Target, a WH2 domain-containing protein from Megasphaera: MSYRTVLALNFDAERLRLLKHVSLISKAAVRAVTEEEKDETVGKLLGLSEDEIKEIAALAQESEEGVAIPEDAKPVTKEAIVLCGFDRSAAGELLEAIKRGKLKHVPLKAMLTPNNISWTLRTVLYELNEEHEQFKKMGSK

Starting minibinder: MLKLPEEFINYPSKKGIANLPDGLTVEENFQYYSEEFVKRVEAAQKLLQKILKEKATGKRKKKKQ

Co-folded model of the target and the binder:
């Protein structure tokens, strides 16, 4: 029994169905995040207590404090997933299954970290999109 | 092909996102973060699995402070 979860944000019903199919092959459950749940923390959506969230967060480097979303930030509507409970091998299998299957790609993809376990999903979306755009610009030089 | 400038190898993620952009494998993505950050990400993933397994089997107790 695998304890892997894919948090899915901004998926429509068909894309969510496809994600569930590829995630099943990787023995991961898909947790679709509602718009209202974007204000909940990653850890809470995974069913963790506050103490359990702190236990994981304690693995973070001290200088990696969370960030606030600018009040003027545009909502992020791109599809996003957060891989929870994945080692490198499992993450690689999932990414390959996305590429070879009908999904083809998901624009925003992140692994759970000790830093982001305590963030809201809205913050994860914002920061992930910011890094996504930064990487695109740096890669195009 | 790598999409990030070489000076960003060992990039410490100030924001704590372990991004997996299109066009790179997990291994390629991880070479752009510091070794320490990657170790902590992997430790967090393992600890999460352990906690979830213990909760599912009724073996989870709060840690003493």

All structures and outcomes here were computed, so each comparison is a prediction and not a laboratory measurement.

## Design 1: Y33G, F37L, Q45F, R60Q

Y33G and R60Q in loops, with F37L and Q45F in helix 3, ranked lower than the starting binder, which remained the parent. Binder Gln45 had hydrogen-bonded to the backbone of target Leu83, Gly85, Phe86 and Leu112, something a phenyl ring cannot do. The binder also lost Tyr33's hydrogen bond to target Glu131 and Arg60's salt bridges to target Glu52 and Glu55. Any of these losses could have contributed.

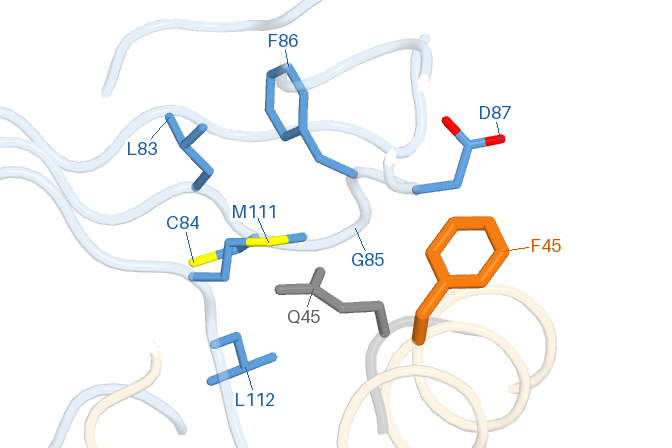
Q45F, with the old side chain in gray, the new one in orange and target residues, including Gly85, Phe86 and Asp87, in blue. In every panel, a dashed line is a polar contact in that particular model; the text counts only contacts that most of the models share.

## Design 2: D22K, V38A, A44V, L47D

The loop mutation D22K, combined with V38A, A44V and L47D in helix 3, was predicted to bind far more weakly and was discarded. The binder could not be placed reliably, so only the old contacts offered clues. D22K reversed a charge that had paired with target Lys109, while L47D put an acid where leucine had rested against target Glu55, Ile56 and Leu59. Both were plausible causes, though neither was tested alone.

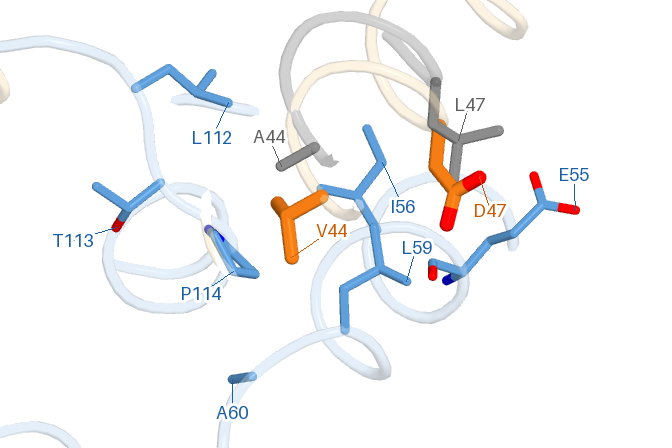
A44V and L47D laid onto the parent's pose, with target Glu55, Ile56, Leu59 and Pro114.

## Design 3: N19Q

N19Q, in the loop after helix 1, ranked about the same as the parent and was not kept. Binder Asn19 had touched target Leu128 and Phe135, whereas glutamine, one methylene longer, lay against target Glu131. Binder Gly16 also gained a backbone hydrogen bond to target Asn116, with no evident benefit.

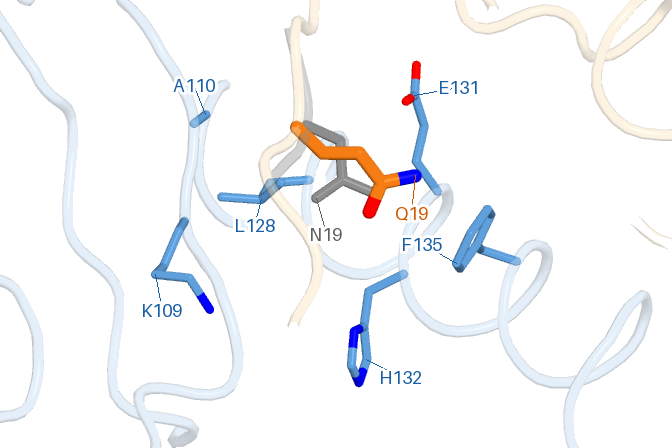
N19Q beside target Leu128, Glu131 and Phe135.

## Design 4: L2I, K14R, N19Q, P21A

With the loop mutations L2I, N19Q and P21A, plus K14R in helix 1, the design was predicted to bind more tightly and became the parent. Binder Gln19 now reached target Leu128, Glu131, His132 and Phe135, and Ala21 preserved proline's contact with target Phe135. Binder positions 2 and 14 made no consistent contact. Removing a rigid proline may have let the loop settle differently, but no single mutation could be credited.

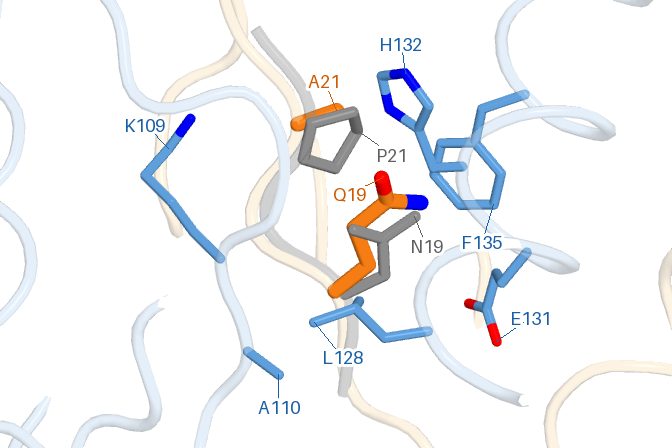
N19Q and P21A with target Leu128, Glu131, His132 and Phe135.

## Design 5: A21F, N29W, F37S, T57Y

A21F in the loop, N29W in helix 2, and F37S and T57Y in helix 3 ranked lower together and were dropped. Two of the new rings added contacts, binder Phe21 with target Glu131 and binder Trp29 with target Met111. However, binder Gln19 traded much of its packing for hydrogen bonds, and Ser37 lost phenylalanine's faint contact with target Thr113 and Asn115. The added bulk may have disturbed the loop's fit.

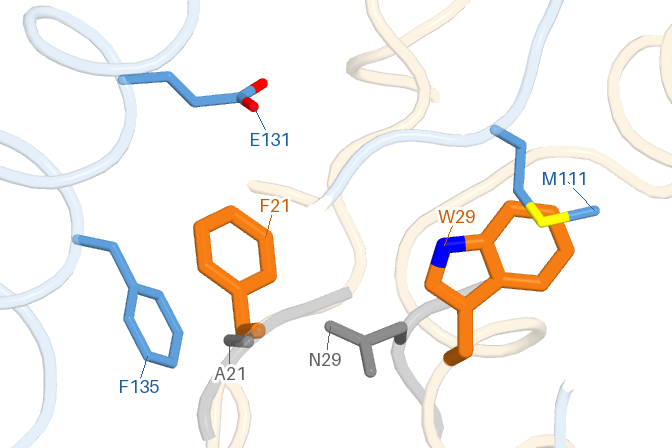
A21F and N29W with target Met111, Glu131 and Phe135.

## Design 6: Q19N

Reverting one loop residue with Q19N left the ranking essentially unchanged, and the parent kept Gln19. Asparagine still met target Leu128, Glu131 and Phe135, missing only His132. Together with design 3, this suggested that glutamine alone did not account for the gain in design 4.

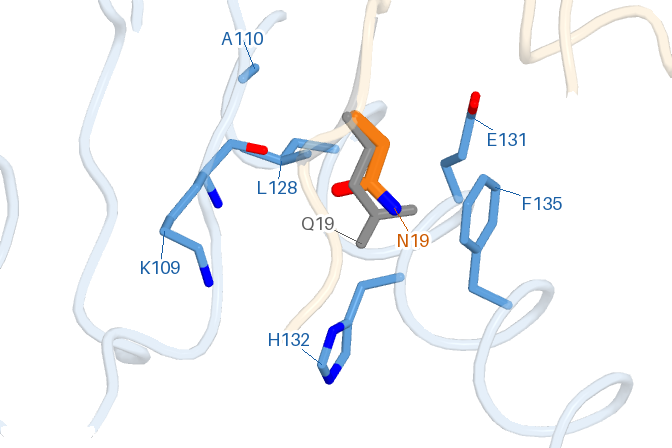
Q19N among target Leu128, Glu131, His132 and Phe135.

## Design 7: L48V

L48V in helix 3 was predicted to bind about as tightly as the parent and was not adopted. The smaller valine held on to target Ile56, Cys84 and Leu112 but no longer reached the target's Leu46 and Leu48. Binder Gln49 also lost its hydrogen bond to target Gly85. The remaining hydrophobic contact was apparently enough.

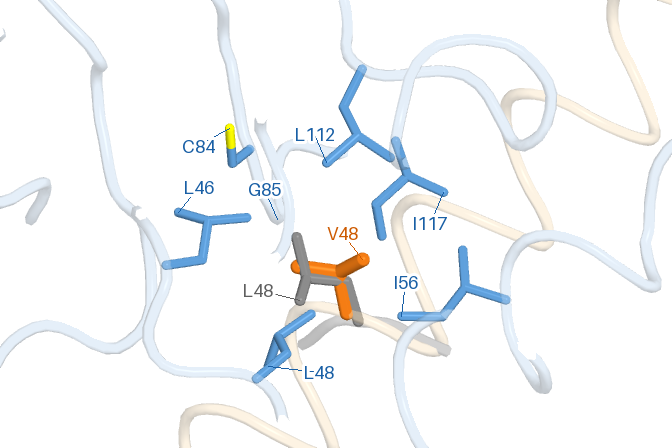
Binder L48V with target Leu46, Leu48, Ile56, Cys84 and Leu112.

## Design 8: L20I, Y32E, E42K, K55P

L20I in the loop, Y32E in helix 2, and E42K and K55P in helix 3 ranked far lower, leaving the parent in place. No trustworthy complex emerged. In the parent, binder Leu20 had paired backbones with target Lys109, and binder Tyr32 had covered target Phe135 and Met138, an unpromising surface for glutamate. Binder Glu42 and Lys55 had formed salt bridges with target Arg88 and Glu52, respectively. Charge reversal and a helix-breaking proline could have undone those pairs, but the four effects could not be separated.

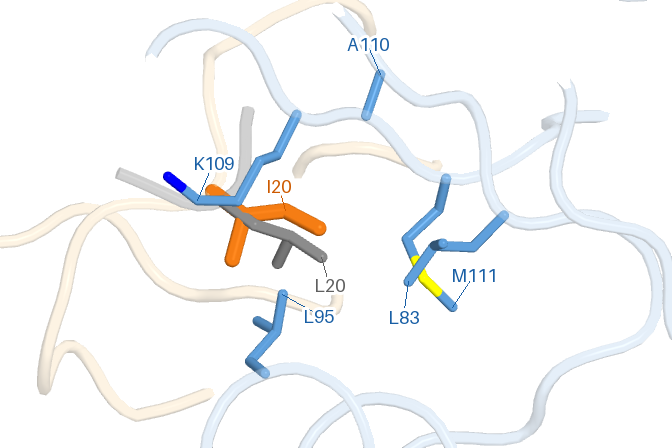
L20I with target Leu95, Lys109 and Met111.

## Design 9: Q19M

The loop mutation Q19M ranked level with the parent and was set aside. Methionine touched the same target residues as glutamine (Leu128, Glu131, His132 and Phe135), and binder Leu24 gained contact with target Phe135. Since a nonpolar chain of similar length served equally well, the amide seemed dispensable.

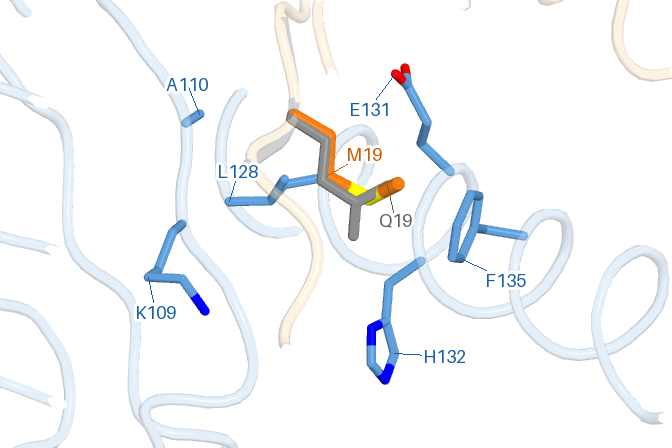
Q19M facing target Leu128, Glu131, His132 and Phe135.

## Design 10: A21K, R40L, Q49N, I51K

A21K in the loop, with R40L, Q49N and I51K in helix 3, made no clear difference to predicted binding, and none was retained. Binder Leu40 lacked arginine's hydrogen bond to the backbone of target Leu59, while binder Lys51 gave up target Ile56 and formed a salt bridge with target Glu55. Binder Lys21 and Asn49 still engaged target Phe135 and Gly85, respectively. Gains and losses may have cancelled.

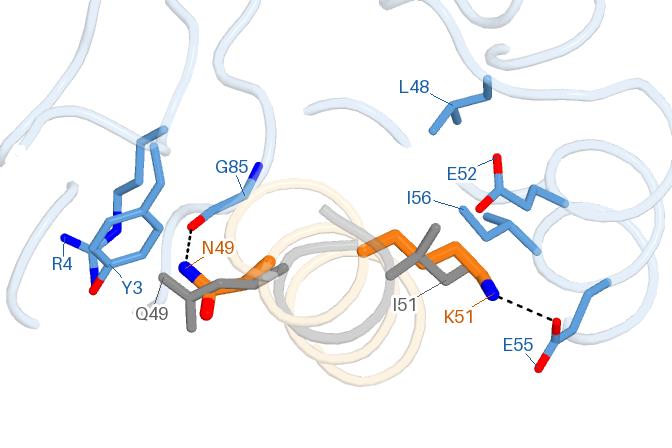
I51K and Q49N with target Glu52, Glu55, Ile56 and Gly85.

## Design 11: Q45V

Q45V in helix 3 ranked about the same, so the parent stood. Valine sat against target Gly85, Phe86 and Asp87 but made none of glutamine's hydrogen bonds to the target backbone. Burying an amide costs it its bonds to water, so glutamine's net contribution may have been small. Losing those bonds was therefore unlikely to be the whole explanation for design 1.

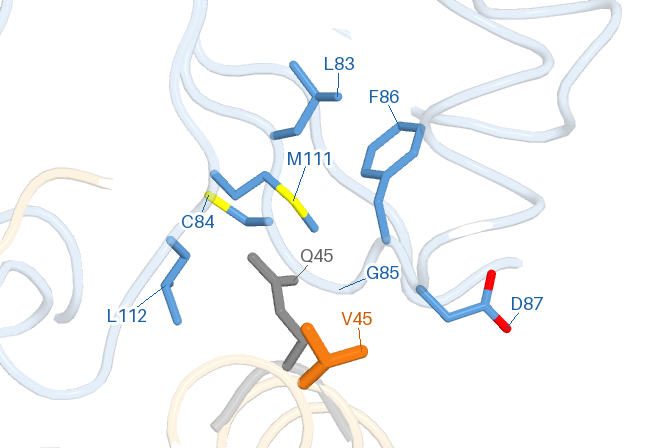
Q45V next to target Gly85, Phe86, Asp87 and Leu112.

## Design 12: K53W

Predicted binding held steady with K53W, late in helix 3, and the mutation was not kept. Tryptophan leaned on target Tyr3, as lysine had. The large ring found no additional partner, which may be why it offered no advantage.

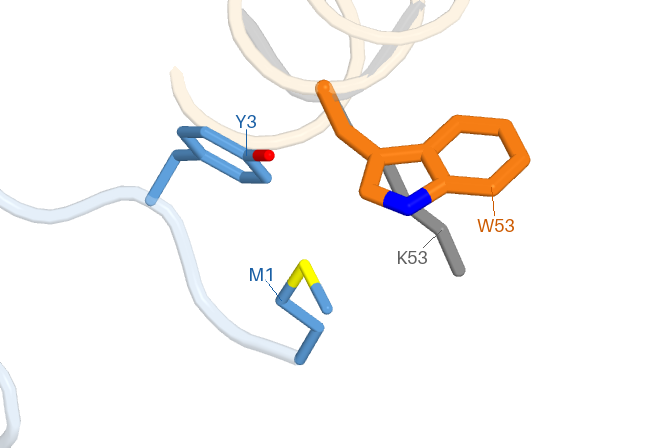
K53W with target Met1 and Tyr3.

## Design 13: E36K

The charge reversal E36K, early in helix 3, ranked alongside the parent without replacing it. Binder Glu36 had touched target Gln61, whereas lysine had no lasting partner, and binder Arg40 lost its hydrogen bond to target Leu59. As in design 10, contacts with this stretch of the target appeared expendable.

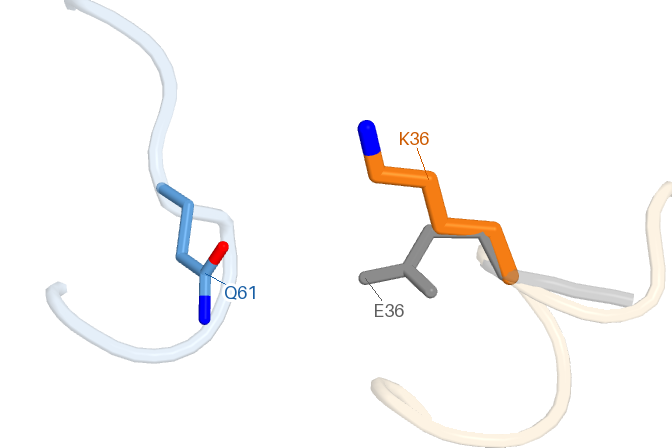
E36K and target Gln61.

## Design 14: Q49K

Q49K in helix 3 was predicted to bind much like the parent and went no further. Lysine replaced a hydrogen bond to the backbone of target Gly85 with simple packing, and brought its positive charge near target Arg4. Neither change carried an evident cost, perhaps because a flexible lysine can keep its charge solvated.

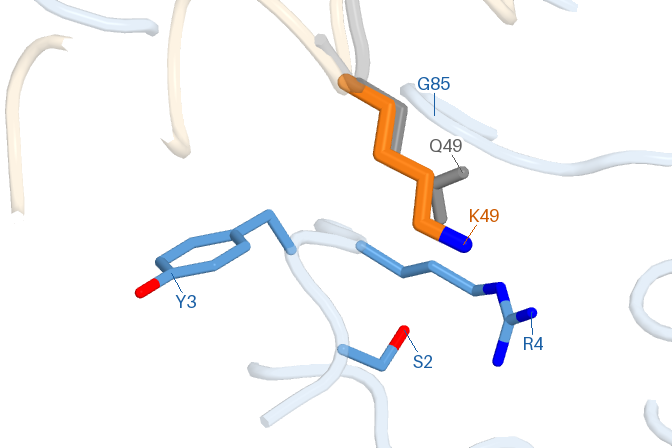
Q49K near target Tyr3, Arg4 and Gly85.

## Design 15: Y32F

Removing a hydroxyl from helix 2 with Y32F gave a similar ranking, and the parent retained Tyr32. Phenylalanine stayed against target Phe135 but lost target Met138. The aromatic ring, well suited to this nonpolar surface, probably mattered more than the hydroxyl.

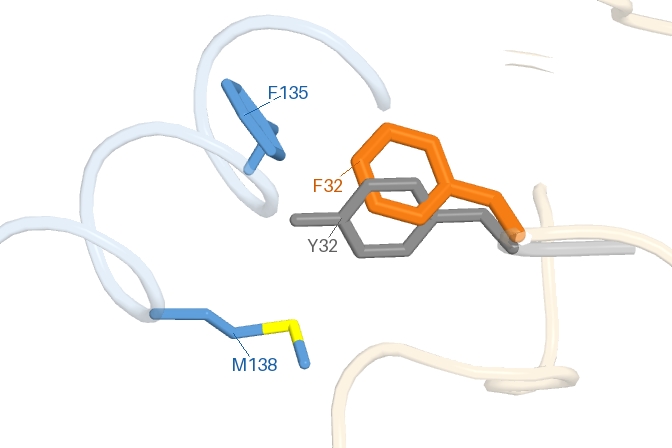
Y32F with target Phe135 and Met138.

## Design 16: R14K

R14K restored the original residue in helix 1 and ranked about the same, so binder Arg14 stayed. Neither side chain held a consistent contact with the target. K14R thus seemed unlikely to have driven the improvement in design 4.

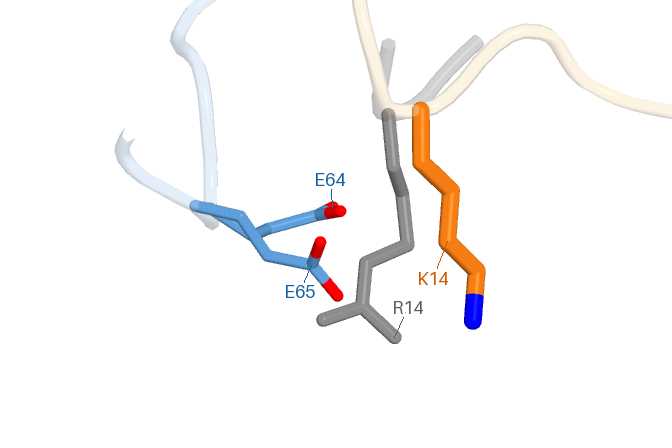
R14K with target Glu64 and Glu65.

## Design 17: L4M

L4M, in the N-terminal loop, had no appreciable effect on predicted binding and was not carried forward. Binder Leu4 had only grazed target Met138, and methionine found no stable contact, so there was probably little to lose. Elsewhere, binder Arg40 lost contact with target Ala60.

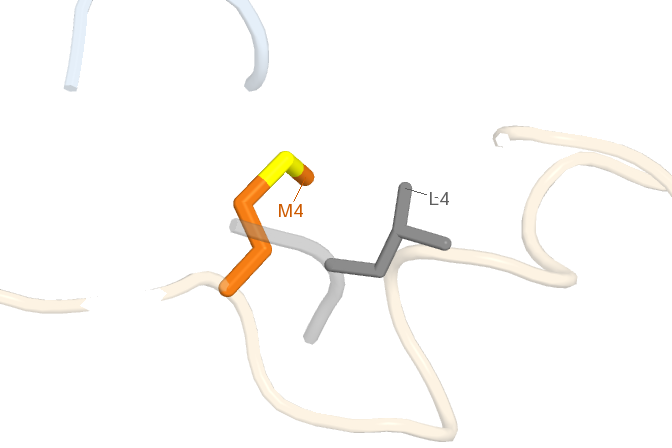
L4M, with the old binder laid onto the new pose and no target residue close enough to draw.

## Design 18: Q45N

Q45N in helix 3 ranked higher and became the new parent. Asparagine kept the hydrogen bonds to the backbone of target Gly85, Phe86 and Leu112, gave up the one to Leu83, and nestled against Gly85 and Leu112. Binder Glu27 also gained contact with target Arg88. Since valine had merely matched glutamine, the advantage may have come from combining a compact side chain with an amide able to satisfy the target backbone.

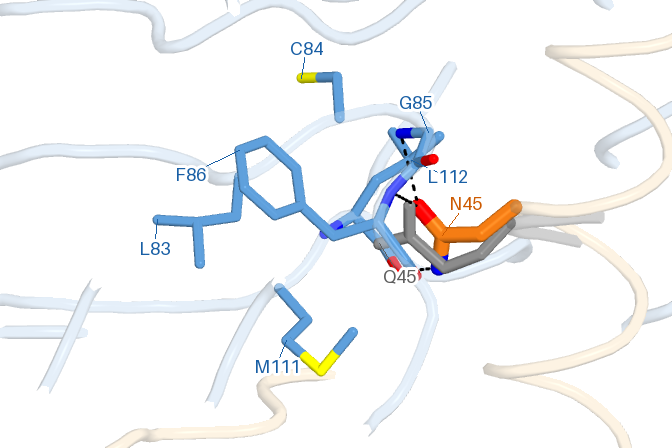
Q45N with target Leu83, Gly85, Phe86 and Leu112.

## Design 19: P12R

Adding P12R in helix 1 gave a design predicted to bind more tightly than its parent, and it was kept. Binder Pro12 had made no regular contact, whereas arginine lay along target Glu131 and formed a salt bridge with it. Binder Lys15 also gained a salt bridge to target Glu127, although binder Phe8 and Gln19 lost some packing. Better charge pairing with this acidic helix face was a likely reason, though removing proline from a helix could also have helped.

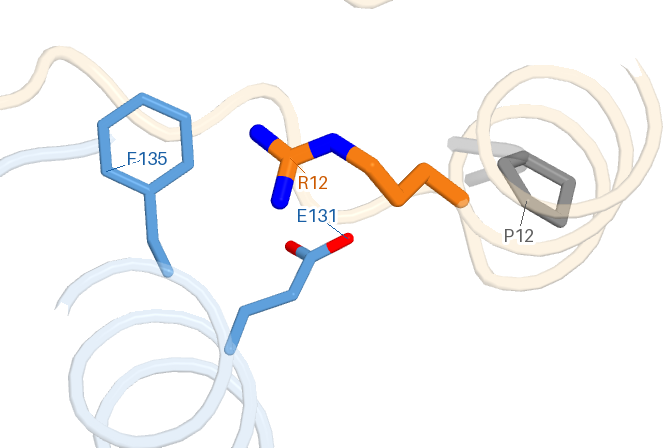
P12R with target Glu131 and Phe135.

## The best design and what the target favors

Design 19 was the best overall and ranked far higher than the starting binder. It carried L2I, P12R, K14R, N19Q, P21A and Q45N, and its interface was predicted with confidence.

Final sequence: MIKLPEEFINYRSRKGIAQLADGLTVEENFQYYSEEFVKRVEAANKLLQKILKEKATGKRKKKKQ

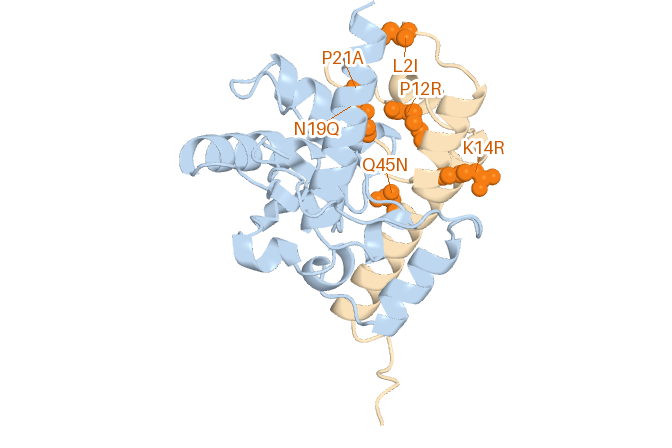
The whole final complex, with the target in pale blue, the binder in pale orange and side chains that differ from the start as orange spheres.

The predictions favor two features supported by single mutations: a short amide at binder position 45, bonding to the backbone of target Gly85, Phe86 and Leu112, and arginine at binder position 12, pairing with target Glu131.

Around these, the modelled interface relies on hydrophobic side chains: binder Ile17 on target Trp119 and Leu128, binder Leu20 and Phe30 on target Met111, binder Leu47 and Leu48 on target Ile56, and an aromatic ring at binder position 32 on target Phe135. Binder Ala18 and Leu20 also pair their backbones with the target strand at Met111 and Lys109. The favored charges are complementary, with acids at binder positions 22 and 42 facing target Lys109 and Arg88, and bases at binder positions 15, 55 and 60 facing target glutamates.

The single substitutions tried at binder positions 4, 14, 19, 32, 36, 48, 49 and 53 were tolerated without gain. The predictions argue against reversing the charges at binder positions 22 and 42, putting acids at 32 or 47, introducing proline into helix 3, or crowding 21, 29 and 45 with large rings. These cautions are tentative, because each such change was tried only alongside others.